Designing a minibinder against a cupin domain

How does a small protein hold on to a surface made mostly of β-strands? Such a site presents backbone groups that need hydrogen-bond partners, along with greasy side chains interspersed with charged ones, and a binder has to accommodate them all. Our target is a cupin domain-containing protein from Microbacteriaceae, and our binder has 65 residues. All structures and outcomes here come from computation, not from measurement.

The target: MQHIGMTANALRPGEEAGYWHTHTRIEELYVVLEGRGQMGLDDDVIDVGPGSVVRVGQNVWRTWRAMPDGDGELRWLCIRAGGEALPPLPDDSSRDPERPMPW

The starting design: QLKLLRLVFEFDDDDDEENAAAFYRAVSPFLSPKQRRVFKRPLPVIMKQIKELGGSFYASTTKLQ

In silico complex, binder last:
């Protein structure tokens, strides 16, 4: 039996996560359904769009934005797992509000 | 705009087709018809990755598209 959490997410064009963050226990799978965006993943920046599947491992710093010139919202599912039971997110996450965005 | 959905997903070790069908049935009610088409295409890859989530000790970021 595997416990997974899932969120459905949307950003309007130009909206951003606003900070970098990381998780020490969970891994996440981002499945993009609509729109265009970018993810920062440690030192990498990737483009994402409908059908993109991005796995983000433990201790990877992540951030994201919807492209400012996009025609509509960036919409995606975030699927997370961290073993038998999911940890409370505040206990598993750290933020870095001073780290600049890569775009 | 975040919405939280909680799923408990049980894999049948010998039935990858049924596992994918069961996961699709759980997720599809929250998707529009257009989103369902987008979601179904990578579903085999999604299922492979879901089986591995939370089990990697030194997992790196993986781009699948």
């Amino acid at each position: 039996m595997q416990h997974i959490g899932m969120t459905a997410n949307a950003l309007r064009p130009g909206e951003e996560a606003g900070y970098w963050h990381t998780h020490t226990r969970i891994e996440e799978l981002y499945v993009v359904l609509e729109g265009r965006g970018q993810m920062g993943l440690d030192d990498d920046v990737i483009d994402v769009g409908p059908g993109s599947v991005v796995r983000v491992g433990q201790n990877v710093w992540r951030t994201w934005r919807a492209m400012p010139d996009g025609d509509g919202e960036l919409r995606w599912l975030c699927i997370r797992a961290g073993g038998e039971a999911l940890p409370p997110l505040p206990d598993d996450s750290s933020r870095d509000p001073e780290r600049p965005m890569p775009w | 705009q975040l919405k939280l959905l909680r799923l408990v997903f049980e894999f049948d070790d010998d039935d990858d087709e049924e596992n994918a069908a069961a996961f699709y049935r759980a997720v599809s009610p929250f998707l529009s018809p257009k989103q369902r088409r987008v979601f179904k295409r990578p579903l085999p890859v999604i299922m492979k990755q879901i089986k591995e989530l939370g089990g990697s000790f030194y997992a790196s970021t993986t781009k699948l598209q």

At the outset, the binder's first strand pairs with the target's N-terminal strand, and two helices lie against neighboring side chains. Each variant is built on the best design so far and compared with it.

Variant 1. E10I is strongly disfavored by the calculation, and no reliable pose emerges. Binder E10 sits in a loop after the first strand and only grazes target M1. So slight a contact does not explain the loss, though this loop may prefer a polar residue to a branched hydrocarbon.

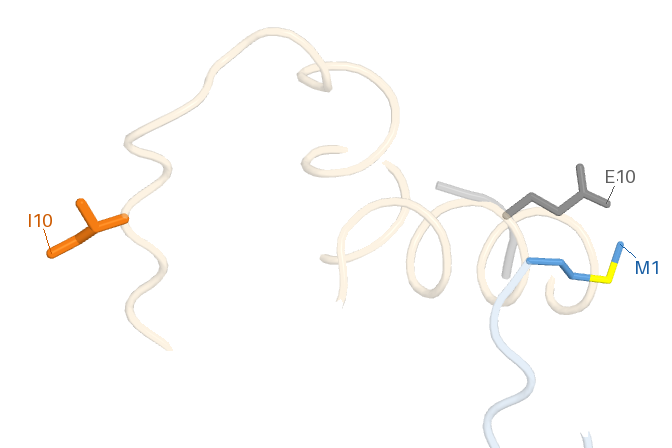
E10I near target M1, with the variant laid onto the earlier pose, the old side chain gray, the new one orange and the target blue. Dashes in these pictures mark polar contacts in a single prediction; the text goes by what most predictions agree on, which may be fewer bonds.

Variant 2. The calculation comes down heavily against L5H+V38I. Binder L5, in the first strand, hydrogen-bonds to the backbone of target M6 and rests against that residue, while V38, in the second helix, meets target L33 and P50. The variant's placement is uncertain. Histidine adds polarity and isoleucine adds bulk, and either could upset a nonpolar fit.

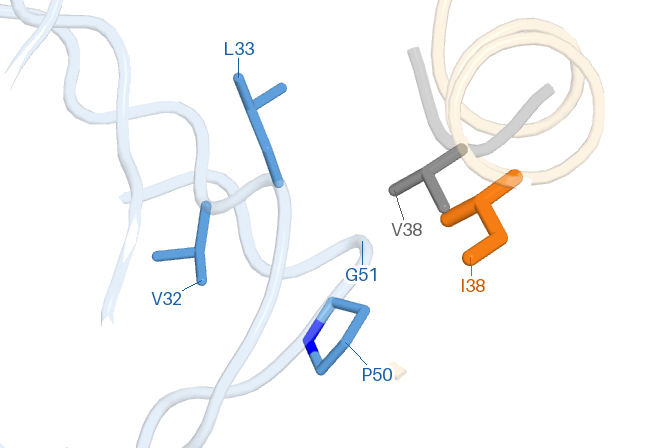
V38I with target V32, L33, P50 and G51.

Variant 3. Q35E+L53A is disfavored, leaving no dependable pose. Binder Q35, in the second helix, hydrogen-bonds to target E34, so a glutamate would put like charges together. Binder L53, just past that helix, lies against target E27, R55 and A81, a reach alanine lacks. Either swap could be responsible.

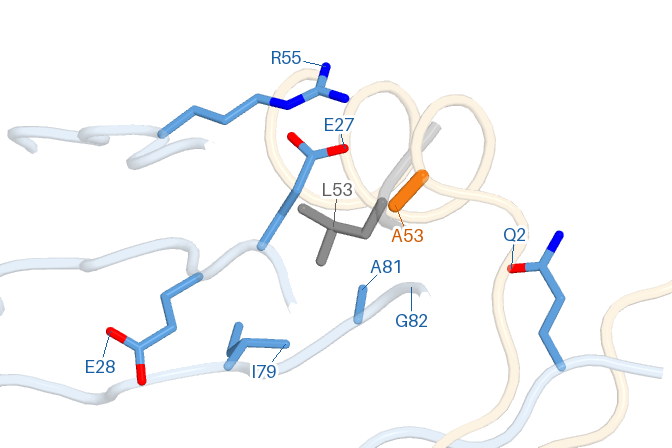
L53A amid target Q2, E27, E28, R55, I79, A81 and G82.

Variant 4. The calculation also disfavors L5F+V8P. Phenylalanine puts a rigid ring where leucine meets target M6. Proline replaces a valine that touches target M1 and H3, and its constrained backbone generally suits strands poorly. With no trustworthy pose, we cannot apportion the blame.

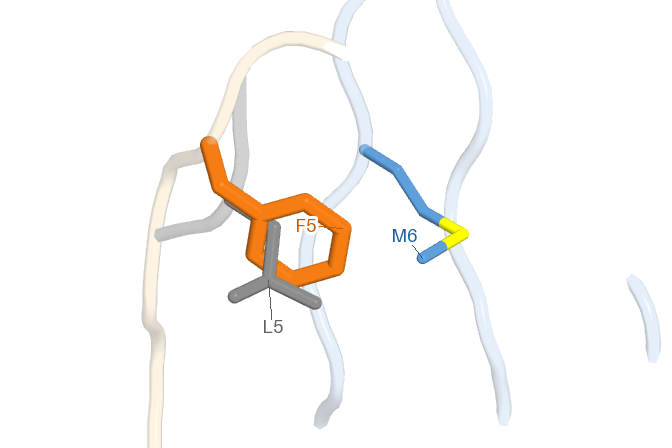
L5F beside target M6.

Variant 5. L2K+K51Y is disfavored by a wide margin. Binder L2, early in the first strand, leans on target N9, and K51, in the second helix, only brushes target Q2. The swaps add a charge at one site and trade a charge for a ring at the other. The docking becomes uncertain, and these modest contacts do not tell us why.

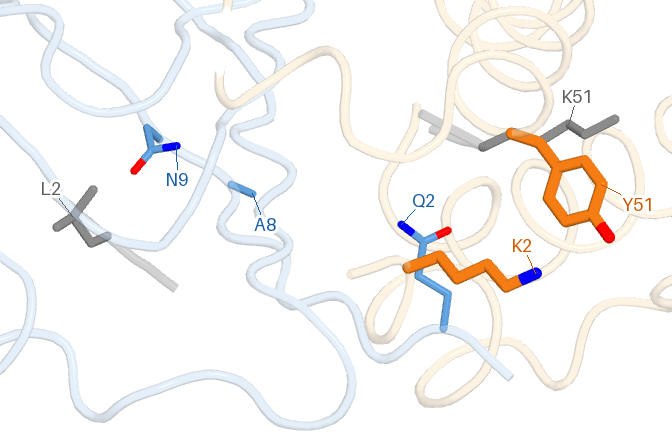
L2K+K51Y laid onto the earlier pose, with target Q2, A8 and N9.

Variant 6. With L5V+R6F, we get a strongly disfavored design that cannot be placed with confidence. Valine shortens the side chain meeting target M6, and phenylalanine replaces an arginine that hardly reaches target I4. Both are good strand formers, so strand propensity alone seems insufficient here.

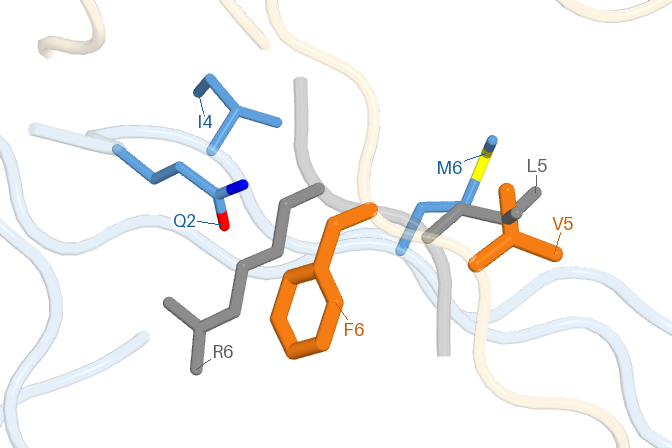
L5V+R6F with target Q2, I4 and M6.

Variant 7. L7A is disfavored by the calculation. Binder L7 pairs with the backbone of target I4 and nestles against target M6. Alanine could still make the backbone bond, yet no convincing pose remains, which suggests that leucine's nonpolar bulk helps hold the strand in place.

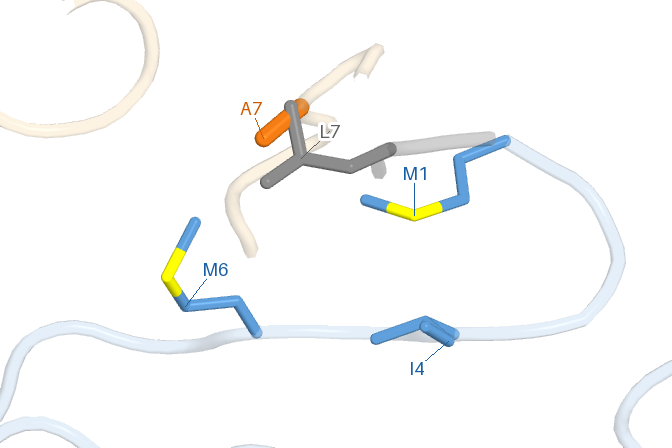
L7A with target M1, I4 and M6.

Variant 8. L5R is heavily disfavored, and the pose is again uncertain. This time position 5 changes alone, bringing a long, charged side chain beside target M6. Histidine, phenylalanine and valine appeared only in pairs, but all these results fit a preference for leucine's particular size and nonpolar shape.

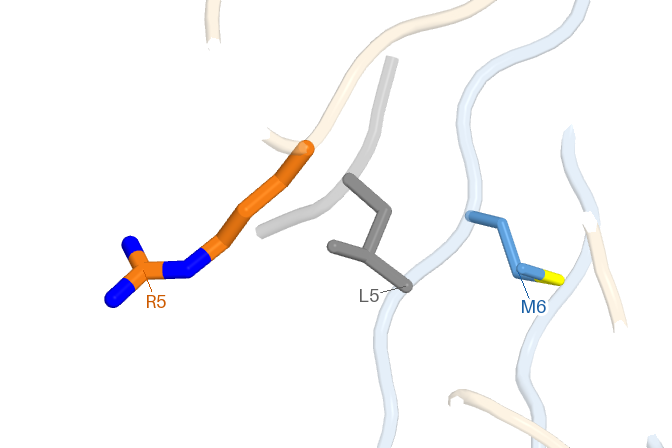
L5R laid onto the earlier pose, next to target M6.

Variant 9. The calculation strongly disfavors S32F+L64R. Binder S32, in the loop between the helices, skims target E34, and L64, near the C-terminus, has no consistent partner at this stage. The variant has no well-defined placement, and the old contacts offer little explanation.

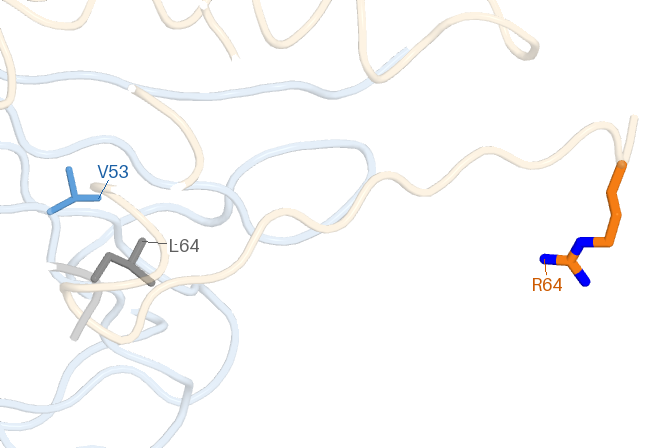
L64R laid onto the earlier pose, near target V53.

Variant 10. F9L+F57D is strongly favored and becomes the best design so far. Binder L9 keeps the backbone bond to target Q2 that phenylalanine made, and loop position 57 has no lasting contact before or after. Elsewhere, binder K63 gains a hydrogen bond to the backbone of target D47. Perhaps removing a ring lets the binder's tail settle, but neither swap can be credited alone.

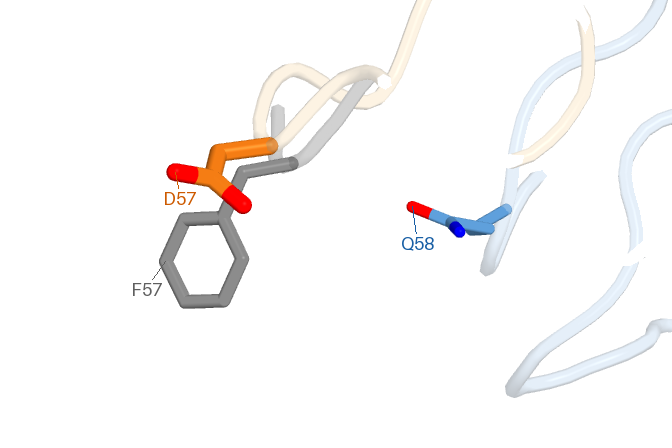
F57D near target Q58.

Variant 11. V27A is sharply disfavored by the calculation. Valine, in the binder's first helix, presses against target M6, whereas alanine scarcely reaches it, and the pose shifts. As at position 7, trimming a nonpolar neighbor of this methionine appears to remove needed support.

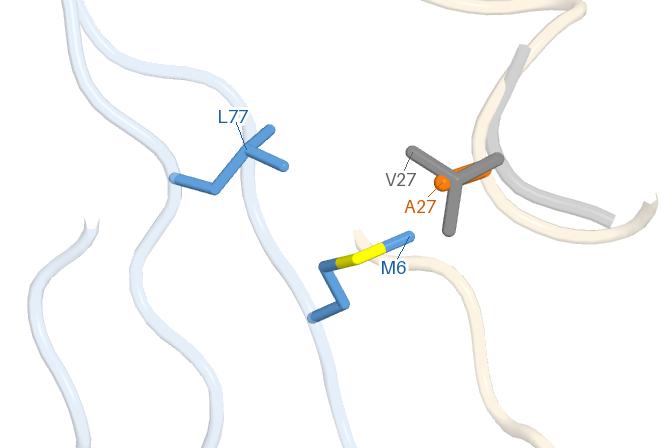
V27A with target M6 and L77.

Variant 12. The calculation is essentially indifferent to Y58H, so we keep tyrosine. This binder loop residue only glances off target Q58, and histidine makes no persistent contact. There seems to be little to lose here in this design.

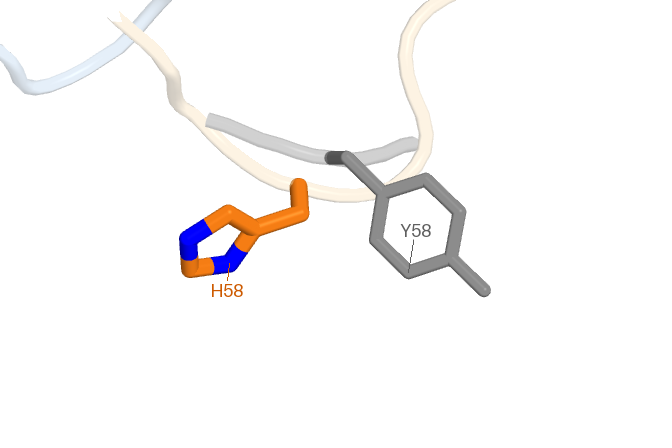
Y58H, with no target residue close enough to be drawn.

Variant 13. K63L is strongly disfavored. Binder K63, in the second strand, lies along target I46 and V54 and hydrogen-bonds to the backbone of target D47. Leucine offers hydrocarbon but no side-chain donor, and no secure pose is found. Lysine probably fits because it combines a greasy stem with a polar tip.

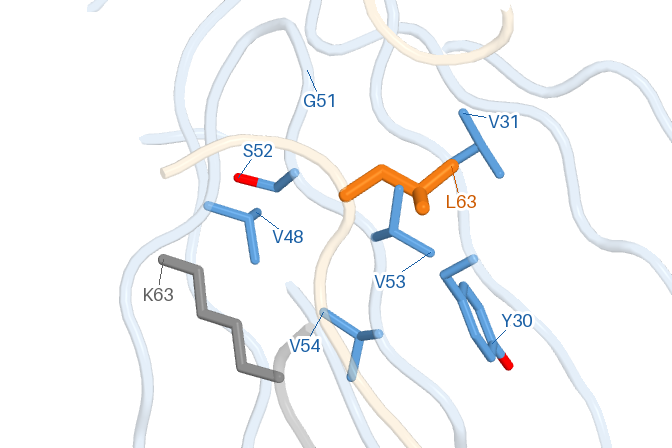
K63L laid onto the earlier pose, with target Y30, V31, V48, G51, S52, V53 and V54.

Variant 14. The calculation favors R6D, and we carry it forward. Arginine lightly touches target I4 and M6, and aspartate just as lightly touches target I4 and G5. The larger change is nearby: binder L2 takes over from K3 in pairing with target A8, binder L4 gains a backbone bond to target M6, and binder Q1 settles on target T7. The benefit probably lies in this rearranged pairing.

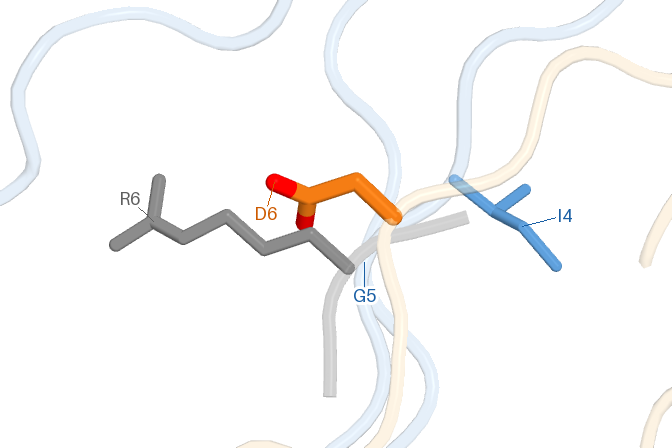
R6D with target I4 and G5.

Variant 15. S56K is disfavored by a large margin. Serine, in the loop after the binder's second helix, grazes target Q58, while lysine finds no regular partner. Far away, the newly gained contacts of binder Q1, L2 and L4 disappear. That may account for the result, although the local contacts do not explain how it happens.

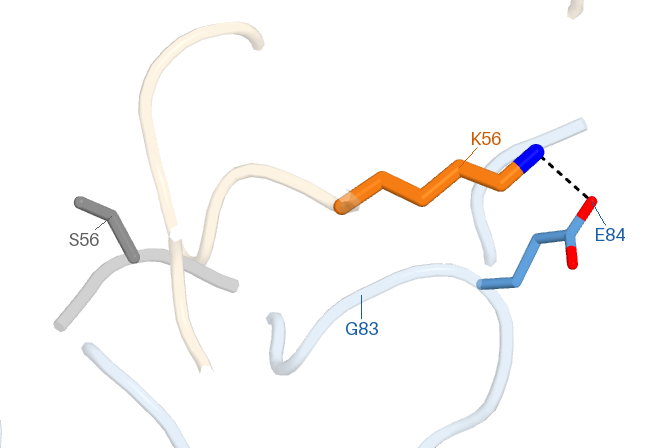
S56K, with the old binder laid onto the new pose, near target G83 and E84.

Variant 16. E10D+L53M is favored, giving us a new best design so far. Binder D10 keeps the loop's charge and its contact with target M1. Binder M53 retains leucine's backbone hydrogen bond to target Q2 and its contacts with target E27, R55 and A81, and also reaches target E28 and L29. Binder I50 takes up contact with target I4 as binder L7 and F23 release it; binder Y58 gains target R55, and binder L31 loses target L77. Methionine's flexible reach is a plausible cause, but it is not tested alone.

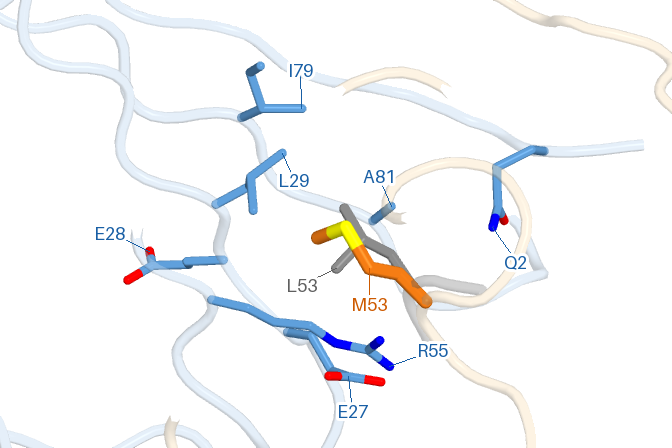
L53M amid target Q2, E27, E28, L29, R55, I79 and A81.

Variant 17. The calculation disfavors T62I. In the binder's second strand, isoleucine keeps threonine's backbone bond to target R55 and adds packing against it. At the other end, binder Q1 finds target L11, W64 and W76, but binder L2 and L4 lose their pairing with target A8 and M6. The added contacts apparently cannot compensate.

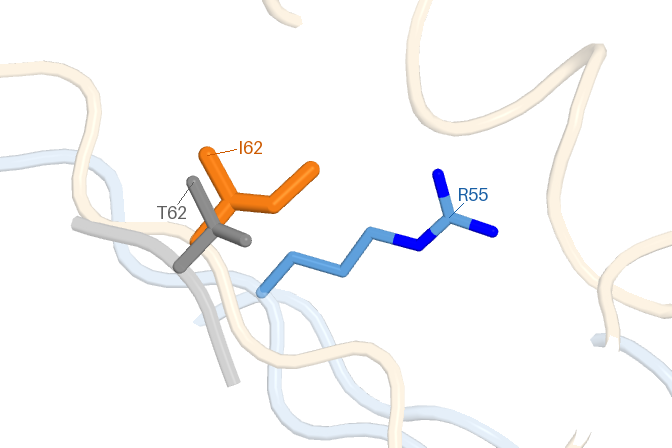
T62I beside target R55.

Variant 18. E52K+L64I is neither favored nor disfavored to any real degree, and is not kept. Binder I64 preserves the backbone bond and packing that leucine now makes with target V53. Binder K52 gives up glutamate's salt bridge to target R55, only skimming that residue and target E27. Binder D57 forms a salt bridge to the same arginine, perhaps offsetting the loss, while binder Y58 lets go of it.

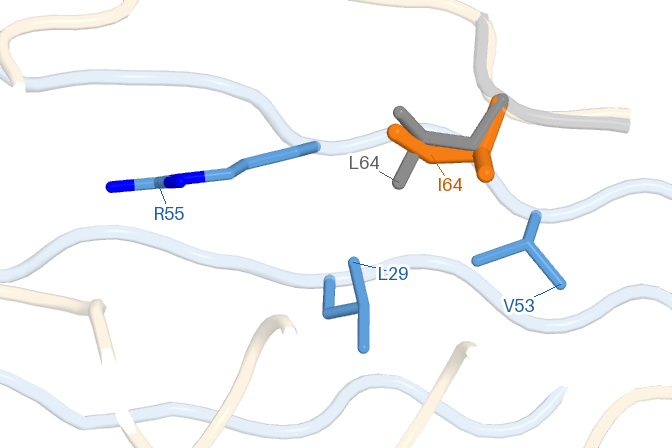
L64I with target L29, V53 and R55.

The best design overall is variant 16, carrying R6D+F9L+E10D+L53M+F57D. The calculation strongly favors it over the start, and its predicted interface is confident.

The final design: QLKLLDLVLDFDDDDDEENAAAFYRAVSPFLSPKQRRVFKRPLPVIMKQIKEMGGSDYASTTKLQ

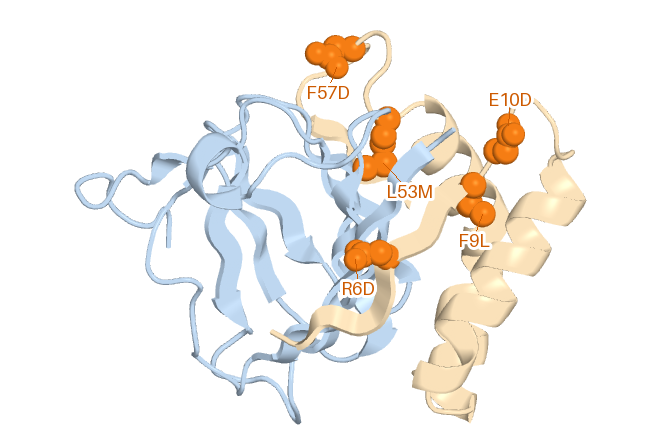
The whole final complex, with the target pale blue, the binder pale orange and side chains that differ from the start as orange spheres.

So what does this target want? The predictions favor backbone pairing at both ends of the binder: the first strand along target Q2, I4, M6 and A8, and the second along target V53 and R55. They favor nonpolar side chains around target M6, notably binder L5 and V27, with L7 alongside. In the modelled complex, binder V38, F39, P42, I46 and I50 cover the greasy face formed by target L29, V31, L33, V53, L77 and I79.

At the margins, the predictions favor aspartate at binder position 6 and lysine at 63. Less certainly, since the evidence comes from paired swaps, they favor leucine at 9, glutamine at 35, methionine at 53, acids at 10 and 57, and an acidic partner for target R55. They argue against arginine at 5, alanine at 7 or 27, isoleucine at 10, and leucine at 63. Finally, avoid swaps such as S56K and T62I, which are predicted to disturb the distant N-terminal pairing, even when, as with T62I, the local packing grows.